Biochemist: The target is the anti-sigma factor antagonist from an Anaerolineae bacterium, possibly just one domain of it: MTRLISDNDTWMLKLIGDIDVRASKLIEFSQISEKLEKVQASSLTIDLSEAEIIDSSGLRLLLQAKKELSRKNIEVILNNPSAHMCRLFRIMQLDQIFIIRGNLAWANFS

The starting nanobody, numbered sequentially along its chain, is: QVQLVESGGGLVQAGGSLRLSCAASGSIGVIFEMGWYRQAPGKQRELVAAIILDGSIDYADSVKGRFTLSRDNAKNTVYLQMNSLKPEDTAVYYCNVFTRPEYWGQGTQVTVSS

In silico complex, binder last:
């Protein structure tokens, strides 16, 4: 189940379960970006704390999020990725285009 | 600082083929995604085909089996082989390169006559 929530102008999309083709069918970032633009949000946090594994479909979903939200000047923050995701994100150099936060494995990089 | 050069569009009869190419030049960093979008008159721009850094390719359902995306990394070029063209494939086709930042080509017209 995915859920878009707001708290004090902080917008969060929580992804539950593996980030794969099923997640990509449930989430339309063009619709999310339109909603966030209407409320003048400056960022969206994608909470990965209840997801463990991401595959190629999930990677395309995250790239789509960055493309759609960047077109509207909305920053994308990836929060609490799993150790598996952290390794993959480094290999693919996703830290060049995403802000990645809130995980011991990621936090040990400075 | 990245320039995109698109070629290969034109007029073709239904059932025919075209091959689009898009060459990227300039200061090119990591390419996270590269591919093609299209926009028909009065319609929103839609994905046709794109390849991401892990090598996987996503095709729109309407073109699966007829179009093939390929990439020549040495030339920073993607090709879209379009076979069995239909009048509904008529659109302006845009090369898209997602690096830091995103780049779009100027577009190339594809017109499929019946």

Structural biologist: All the structures and outcomes here are computed predictions, untested by experiment.

Biochemist: Is the predicted effect of the nanobody mutations D58P and N96S on affinity positive, negative or null?

Structural biologist: Strongly negative. In the starting design, Asp58 in CDR2 rests against the target's Arg60, and Asn96 in CDR3 hydrogen-bonds to its Lys67. Proline removes a charge and constrains the backbone, while serine may be too short to reach. The variant cannot be placed reliably on the target, so we keep the original as the parent sequence.

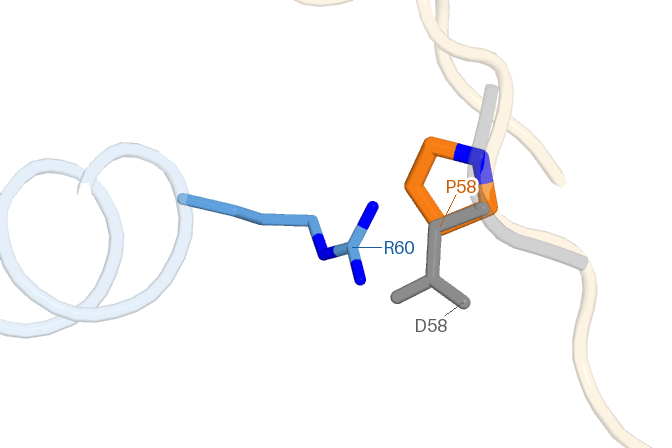
D58P beside the target's Arg60, with the old side chain gray, the new one orange and target residues blue. Only one of the repeated predictions is pictured each time, with dashes for its possible hydrogen bonds; the discussion ignores those that don't recur across predictions.

Biochemist: Do S56W and E102D favour or disfavour binding in the model?

Structural biologist: They strongly disfavour it. The binder's Ser56 in CDR2 hydrogen-bonds to the target's Arg60, and its Glu102 in CDR3 forms salt bridges with the target's Lys67 and Arg71. No dependable pose remains. Tryptophan may crowd the site, or the shorter aspartate may fall short of the positive charges.

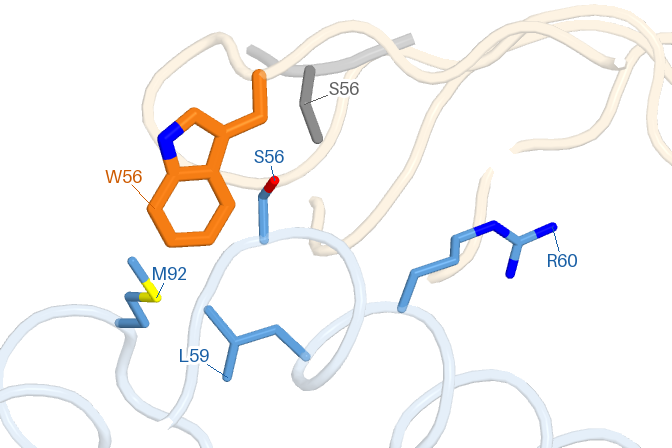
S56W with the target's Ser56, Leu59, Arg60 and Met92.

Biochemist: Is the variant with I28V and P101L predicted to bind worse than the parent sequence?

Structural biologist: No, much better, and it becomes the parent sequence. Neither position 28 in CDR1 nor 101 in CDR3 touches the target consistently, before or after, and the binder's Arg100 even loses contact with the target's Ile97. The contacts don't explain the gain. Replacing proline might let CDR3 settle differently, but this step doesn't separate the mutations.

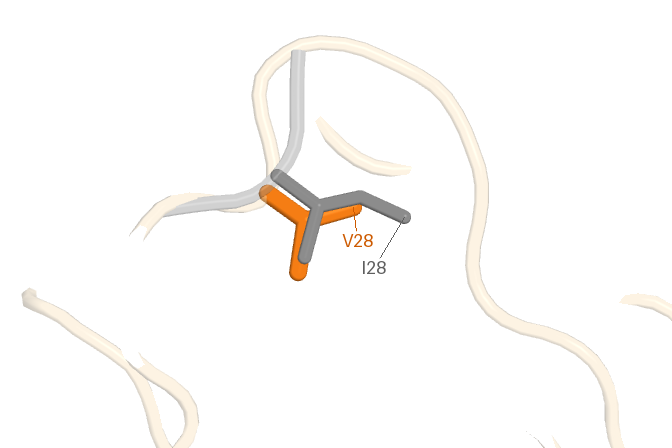
I28V, with no target residue near enough to draw.

Biochemist: With A50P and S56D, would you expect a stronger or weaker binder?

Structural biologist: Much weaker, with no trustworthy placement. In the parent sequence, CDR2's Ala50 and Ser56 both hydrogen-bond to the target's Arg60. Proline could distort the backbone involved. Aspartate sounds attractive beside arginine, but a matching charge helps only if the geometry fits.

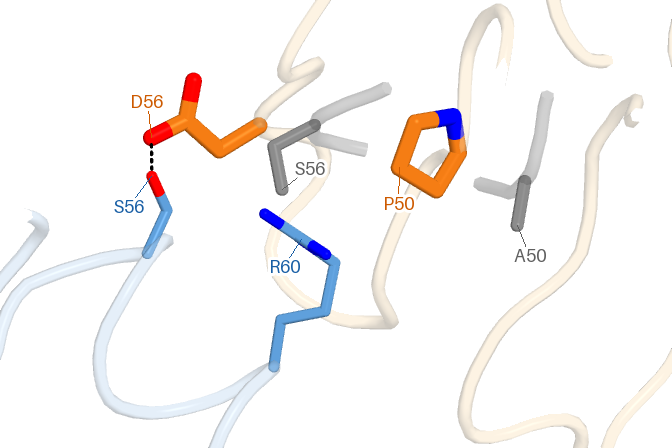
S56D and A50P near the target's Ser56 and Arg60.

Biochemist: What is the computed effect of S56E and D58W on affinity?

Structural biologist: Strongly negative, and again the pose is uncertain. The binder's Ser56 and Asp58 both meet the target's Arg60. Shifting the acid to position 56 and putting a large ring at 58 may disrupt a close polar fit, though either mutation could be responsible.

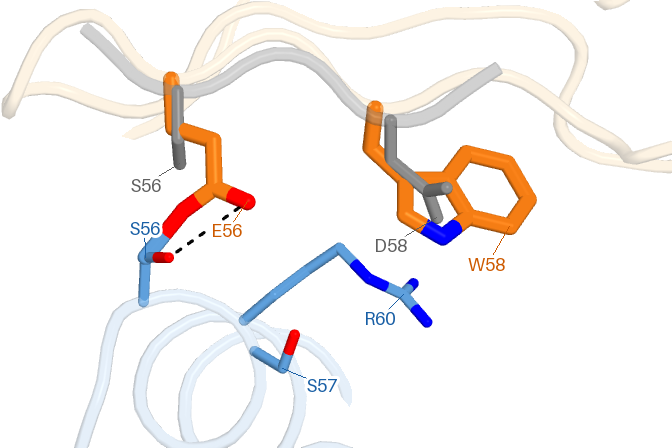
S56E and D58W with the target's Ser56, Ser57 and Arg60.

Biochemist: Are V30L and F98V predicted to favour binding?

Structural biologist: They heavily disfavour it, leaving no credible pose. Val30 in CDR1 only grazes the target's Gln93 and Gln96, whereas Phe98 in CDR3 lies against its Lys66, Lys67 and Ile97. Lysine's long hydrocarbon stem makes a good surface for a ring, so I suspect the smaller valine at 98 is the costlier change.

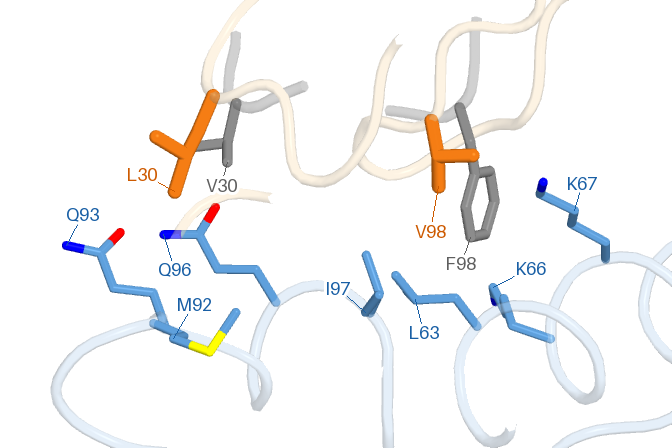
F98V and V30L with target residues including Lys66, Lys67, Gln93, Gln96 and Ile97.

Biochemist: Does the variant with I57D and N96W bind worse in the prediction?

Structural biologist: Yes, far worse. Position 57 in CDR2 just brushes the target's Arg60 either way. Trp96 leans on the target's Lys67 but loses asparagine's hydrogen bond. The binder's framework Tyr37 and its Glu102 also lose their bonds to that lysine, and its Asp58 no longer rests against Arg60. The bulky ring plausibly disrupts the polar cluster around Lys67.

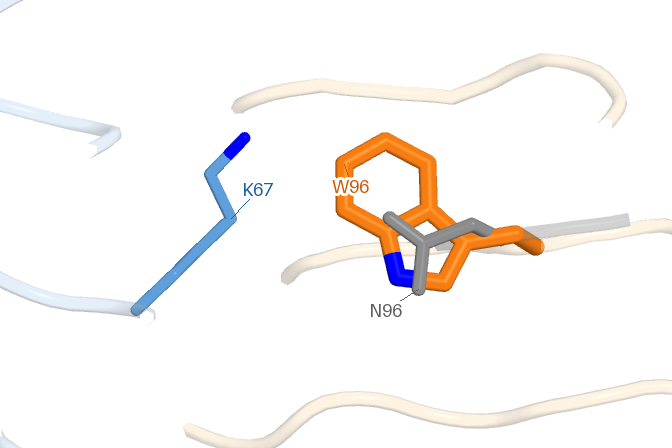
N96W beside the target's Lys67.

Biochemist: Would F32Y and R100K give a stronger or weaker predicted binder?

Structural biologist: Neither; it is comparable, and the parent sequence stays. Tyr32 in CDR1 keeps phenylalanine's contacts with the target's Leu63, Gln93, Leu94 and Ile97, adding a hydrogen bond to the Gln93 backbone. Lys100 gives up arginine's bond to the target's Gln96 backbone and touches Ile97, which the binder's Phe98 lets go of. Gains and losses may cancel.

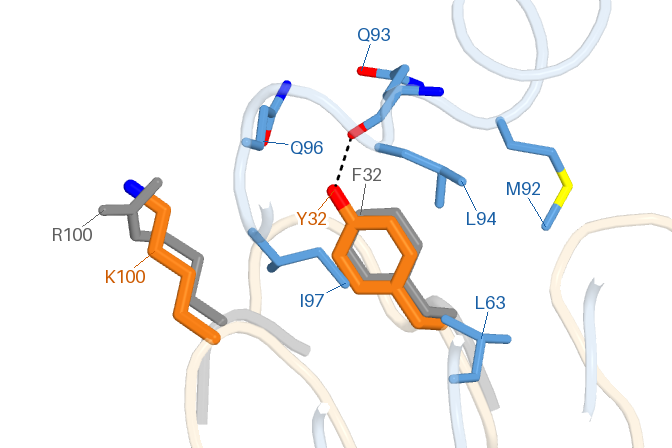
F32Y and R100K with target residues including Leu63, Gln93, Leu94, Gln96 and Ile97.

Biochemist: Is the modelled effect of F32Q and L53H positive, negative or null?

Structural biologist: Negative, by a wide margin. Gln32 still touches the target's Leu63 and Ile97 and hydrogen-bonds to its Met92 backbone, but loses Gln93 and Leu94. In CDR2, His53 contacts Met92 as leucine does. Both mutations bring polar groups onto a largely hydrophobic surface, where shedding water probably costs more than the new bond repays.

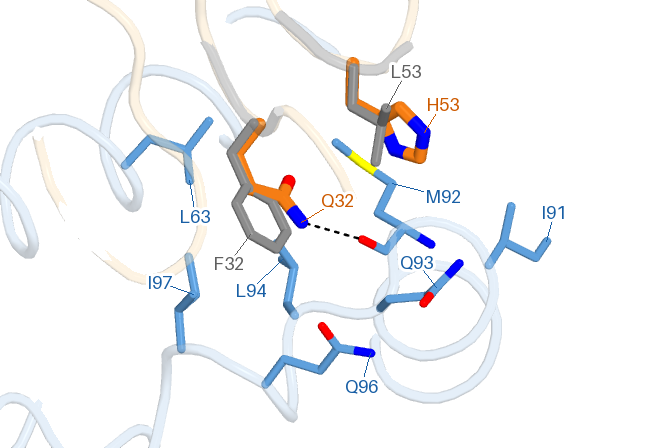
F32Q and L53H with target residues including Leu63, Met92, Gln93, Leu94 and Ile97.

Biochemist: How about D54R and F98L: favourable or unfavourable in the model?

Structural biologist: Unfavourable. Asp54 in CDR2 hydrogen-bonds to the target's Ser56 and touches its Met92; arginine trades both for a bond to the target's Ile91 backbone. Leu98 keeps Lys67 but loses Lys66 and Ile97, again suggesting that a smaller side chain covers too little. The binder's Ile52 also loses the target's Leu63, and new contacts with its Gln96 and Leu59 apparently don't compensate.

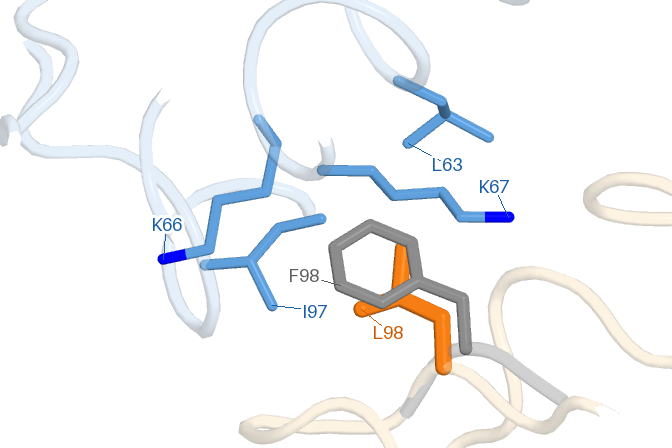
F98L with the target's Leu63, Lys66, Lys67 and Ile97.

Biochemist: Is the variant with V30I and F32Y expected to be worse than the parent sequence?

Structural biologist: No, they're comparable, and it isn't carried forward. Ile30 makes fuller contact with the target's Gln93, and Tyr32 again bonds to that residue's backbone. The binder's Ile52 gains the target's Leu59, while its Arg100 loses the bond to Gln96. Tyrosine seems tolerated at 32, with no evident benefit.

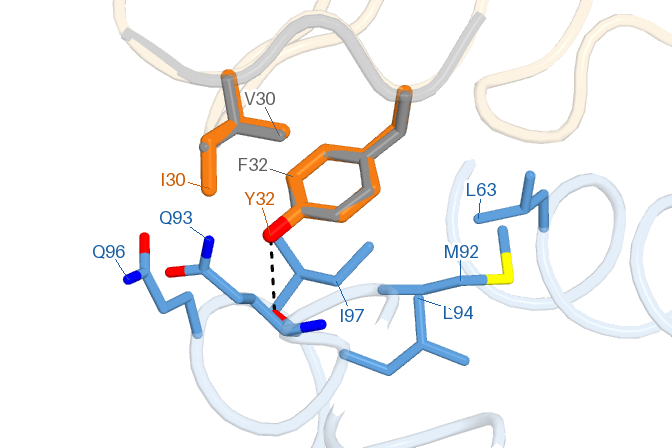
F32Y and V30I with target residues including Leu63, Gln93, Leu94, Gln96 and Ile97.

Biochemist: With I52V and D54E, would you predict stronger or weaker binding?

Structural biologist: Weaker. Val52 in CDR2 keeps the target's Arg60 but no longer reaches Leu63. Glu54 loses the hydrogen bond to the target's Ser56 and only skims Met92. The binder's Leu53 picks up Leu59 and Leu63, and its Val30 picks up Gln96, without rescuing the result. Side-chain length seems to matter here even when the chemistry is conserved.

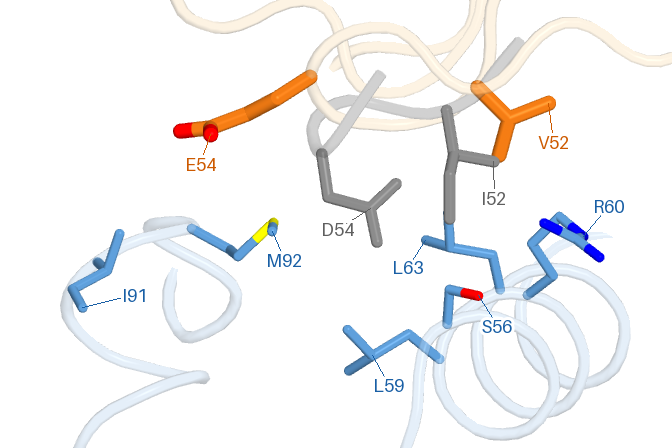
I52V and D54E with target residues including Ser56, Arg60, Leu63 and Met92.

Biochemist: What effect are D58Y and N96R predicted to have on affinity?

Structural biologist: A large negative one, with no convincing pose. Tyr58 removes the acid beside the target's Arg60, and Arg96 puts a positive charge where asparagine bonds to the target's Lys67. Both could suit this basic surface poorly.

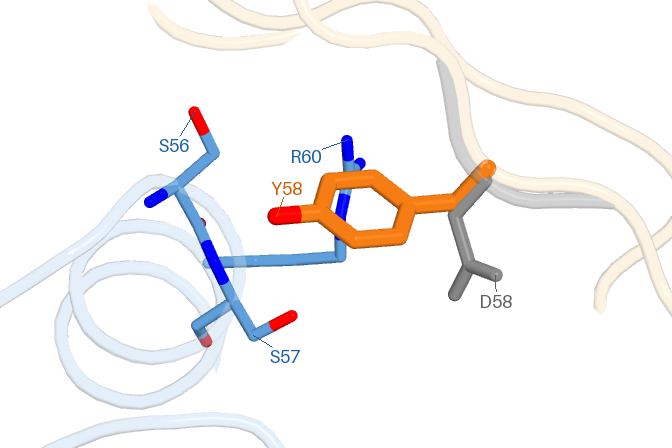
D58Y, with the variant laid onto the earlier design's pose, near the target's Ser56, Ser57 and Arg60.

Biochemist: Do L53F and T99N favour or disfavour modelled binding?

Structural biologist: They disfavour it strongly. Phe53 extends beyond the target's Met92 to Leu59, Arg60 and Leu63, while position 99 in CDR3 stays at the edge of Ile97. The binder's Asp58 trades its close fit against Arg60 for a salt bridge, its Ile52 loses Leu63, and its Phe32 loses Gln93. The ring may gain its contacts by displacing its neighbours.

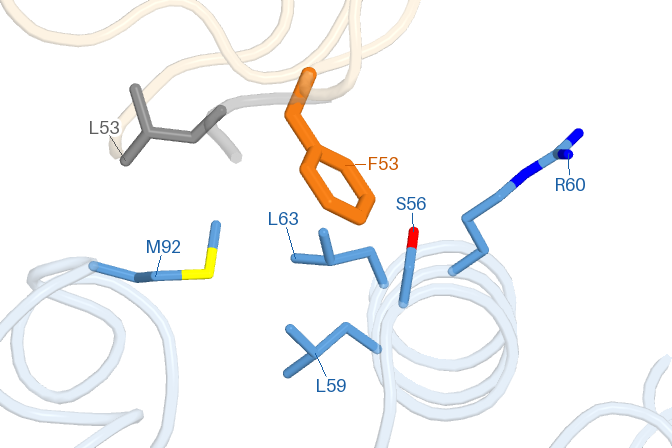
L53F with the target's Ser56, Leu59, Arg60, Leu63 and Met92.

Biochemist: Is the variant with V28I and L53I a worse binder in the model?

Structural biologist: No, it's better, and becomes the parent sequence, still carrying Leu101. The restored Ile28 makes no lasting target contact. Ile53 keeps the target's Met92, and the binder's neighbouring Ile52 and Asp54 now both reach its Leu59. Isoleucine's branching near the backbone may seat CDR2 more snugly, although position 28 could contribute.

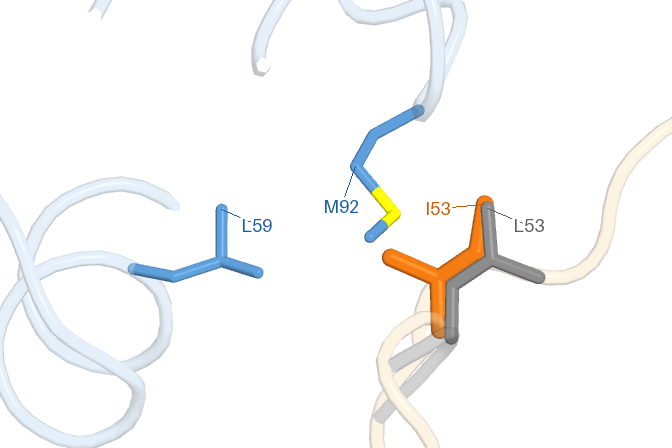
L53I with the target's Leu59 and Met92.

Biochemist: Would F32L and I53L make the predicted binding stronger or weaker?

Structural biologist: Much weaker, and the pose becomes unreliable. Leu53 is compatible with the Met92 contact in earlier designs, so suspicion falls mainly on Leu32. It may be unable to span the target's Leu63, Gln93, Leu94 and Ile97 as phenylalanine does.

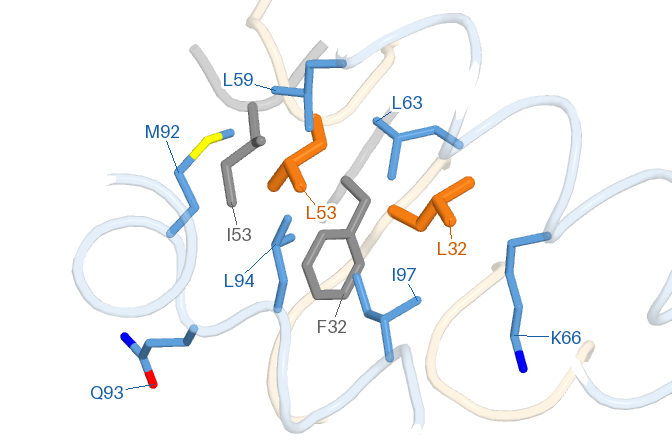
F32L and I53L with target residues including Leu63, Met92, Gln93, Leu94 and Ile97.

Biochemist: Is the computed effect of F32I and D58Y positive, negative or null?

Structural biologist: Strongly negative, with no settled placement. Ile32 removes the ring from that same patch, and Tyr58 removes an aspartate that now both rests against the target's Arg60 and forms a salt bridge with it. Either loss could account for the result.

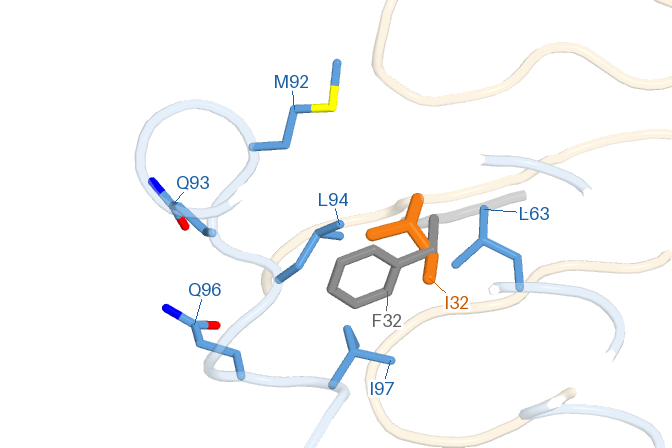
F32I with target residues including Leu63, Gln93, Leu94 and Ile97.

Biochemist: Which design comes out best overall?

Structural biologist: The one with L53I and P101L. It has a confidently modelled interface and is predicted to bind far better than the start, so Val28 isn't needed for a large gain. Its sequence is: QVQLVESGGGLVQAGGSLRLSCAASGSIGVIFEMGWYRQAPGKQRELVAAIIIDGSIDYADSVKGRFTLSRDNAKNTVYLQMNSLKPEDTAVYYCNVFTRLEYWGQGTQVTVSS

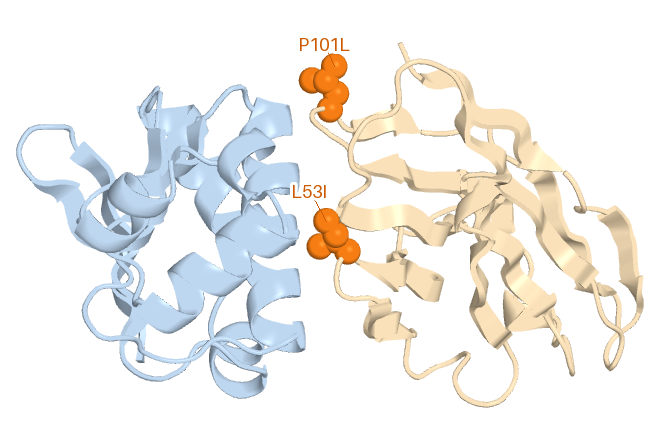
The whole final complex, with the target pale blue, the binder pale orange and side chains that differ from the start as orange spheres.

Biochemist: So what does this target want from a binder?

Structural biologist: The predictions favour covering a mostly helical hydrophobic patch while pairing with the basic residues beside it. Since the mutations come in pairs, each preference is an inference.

For the patch, they favour aromatic rings at binder positions 32 and 98: phenylalanine or tyrosine at 32 over the target's Leu63, Leu94 and Ile97, and Phe98 against its Lys66, Lys67 and Ile97. The binder's Ile52 and Ile53 suit the surface around the target's Leu59, Leu63 and Met92.

For the polar contacts, they favour the binder's Glu33, Tyr37, Asn96 and Glu102 around the target's Lys67, with Glu102 also reaching Arg71. They favour Asp58 and a small Ser56 on the binder near the target's Arg60, and Asp54 to bond with the target's Ser56. Leu101 is worth keeping, though it makes no steady contact.

They argue against shrinking the rings, putting histidine or phenylalanine at 53, adding bulk at 56, 58 or 96, introducing proline into CDR2, and replacing acids or asparagine with arginine. An extra contact or hydrogen bond appears to help little if it unsettles the fit of its neighbours.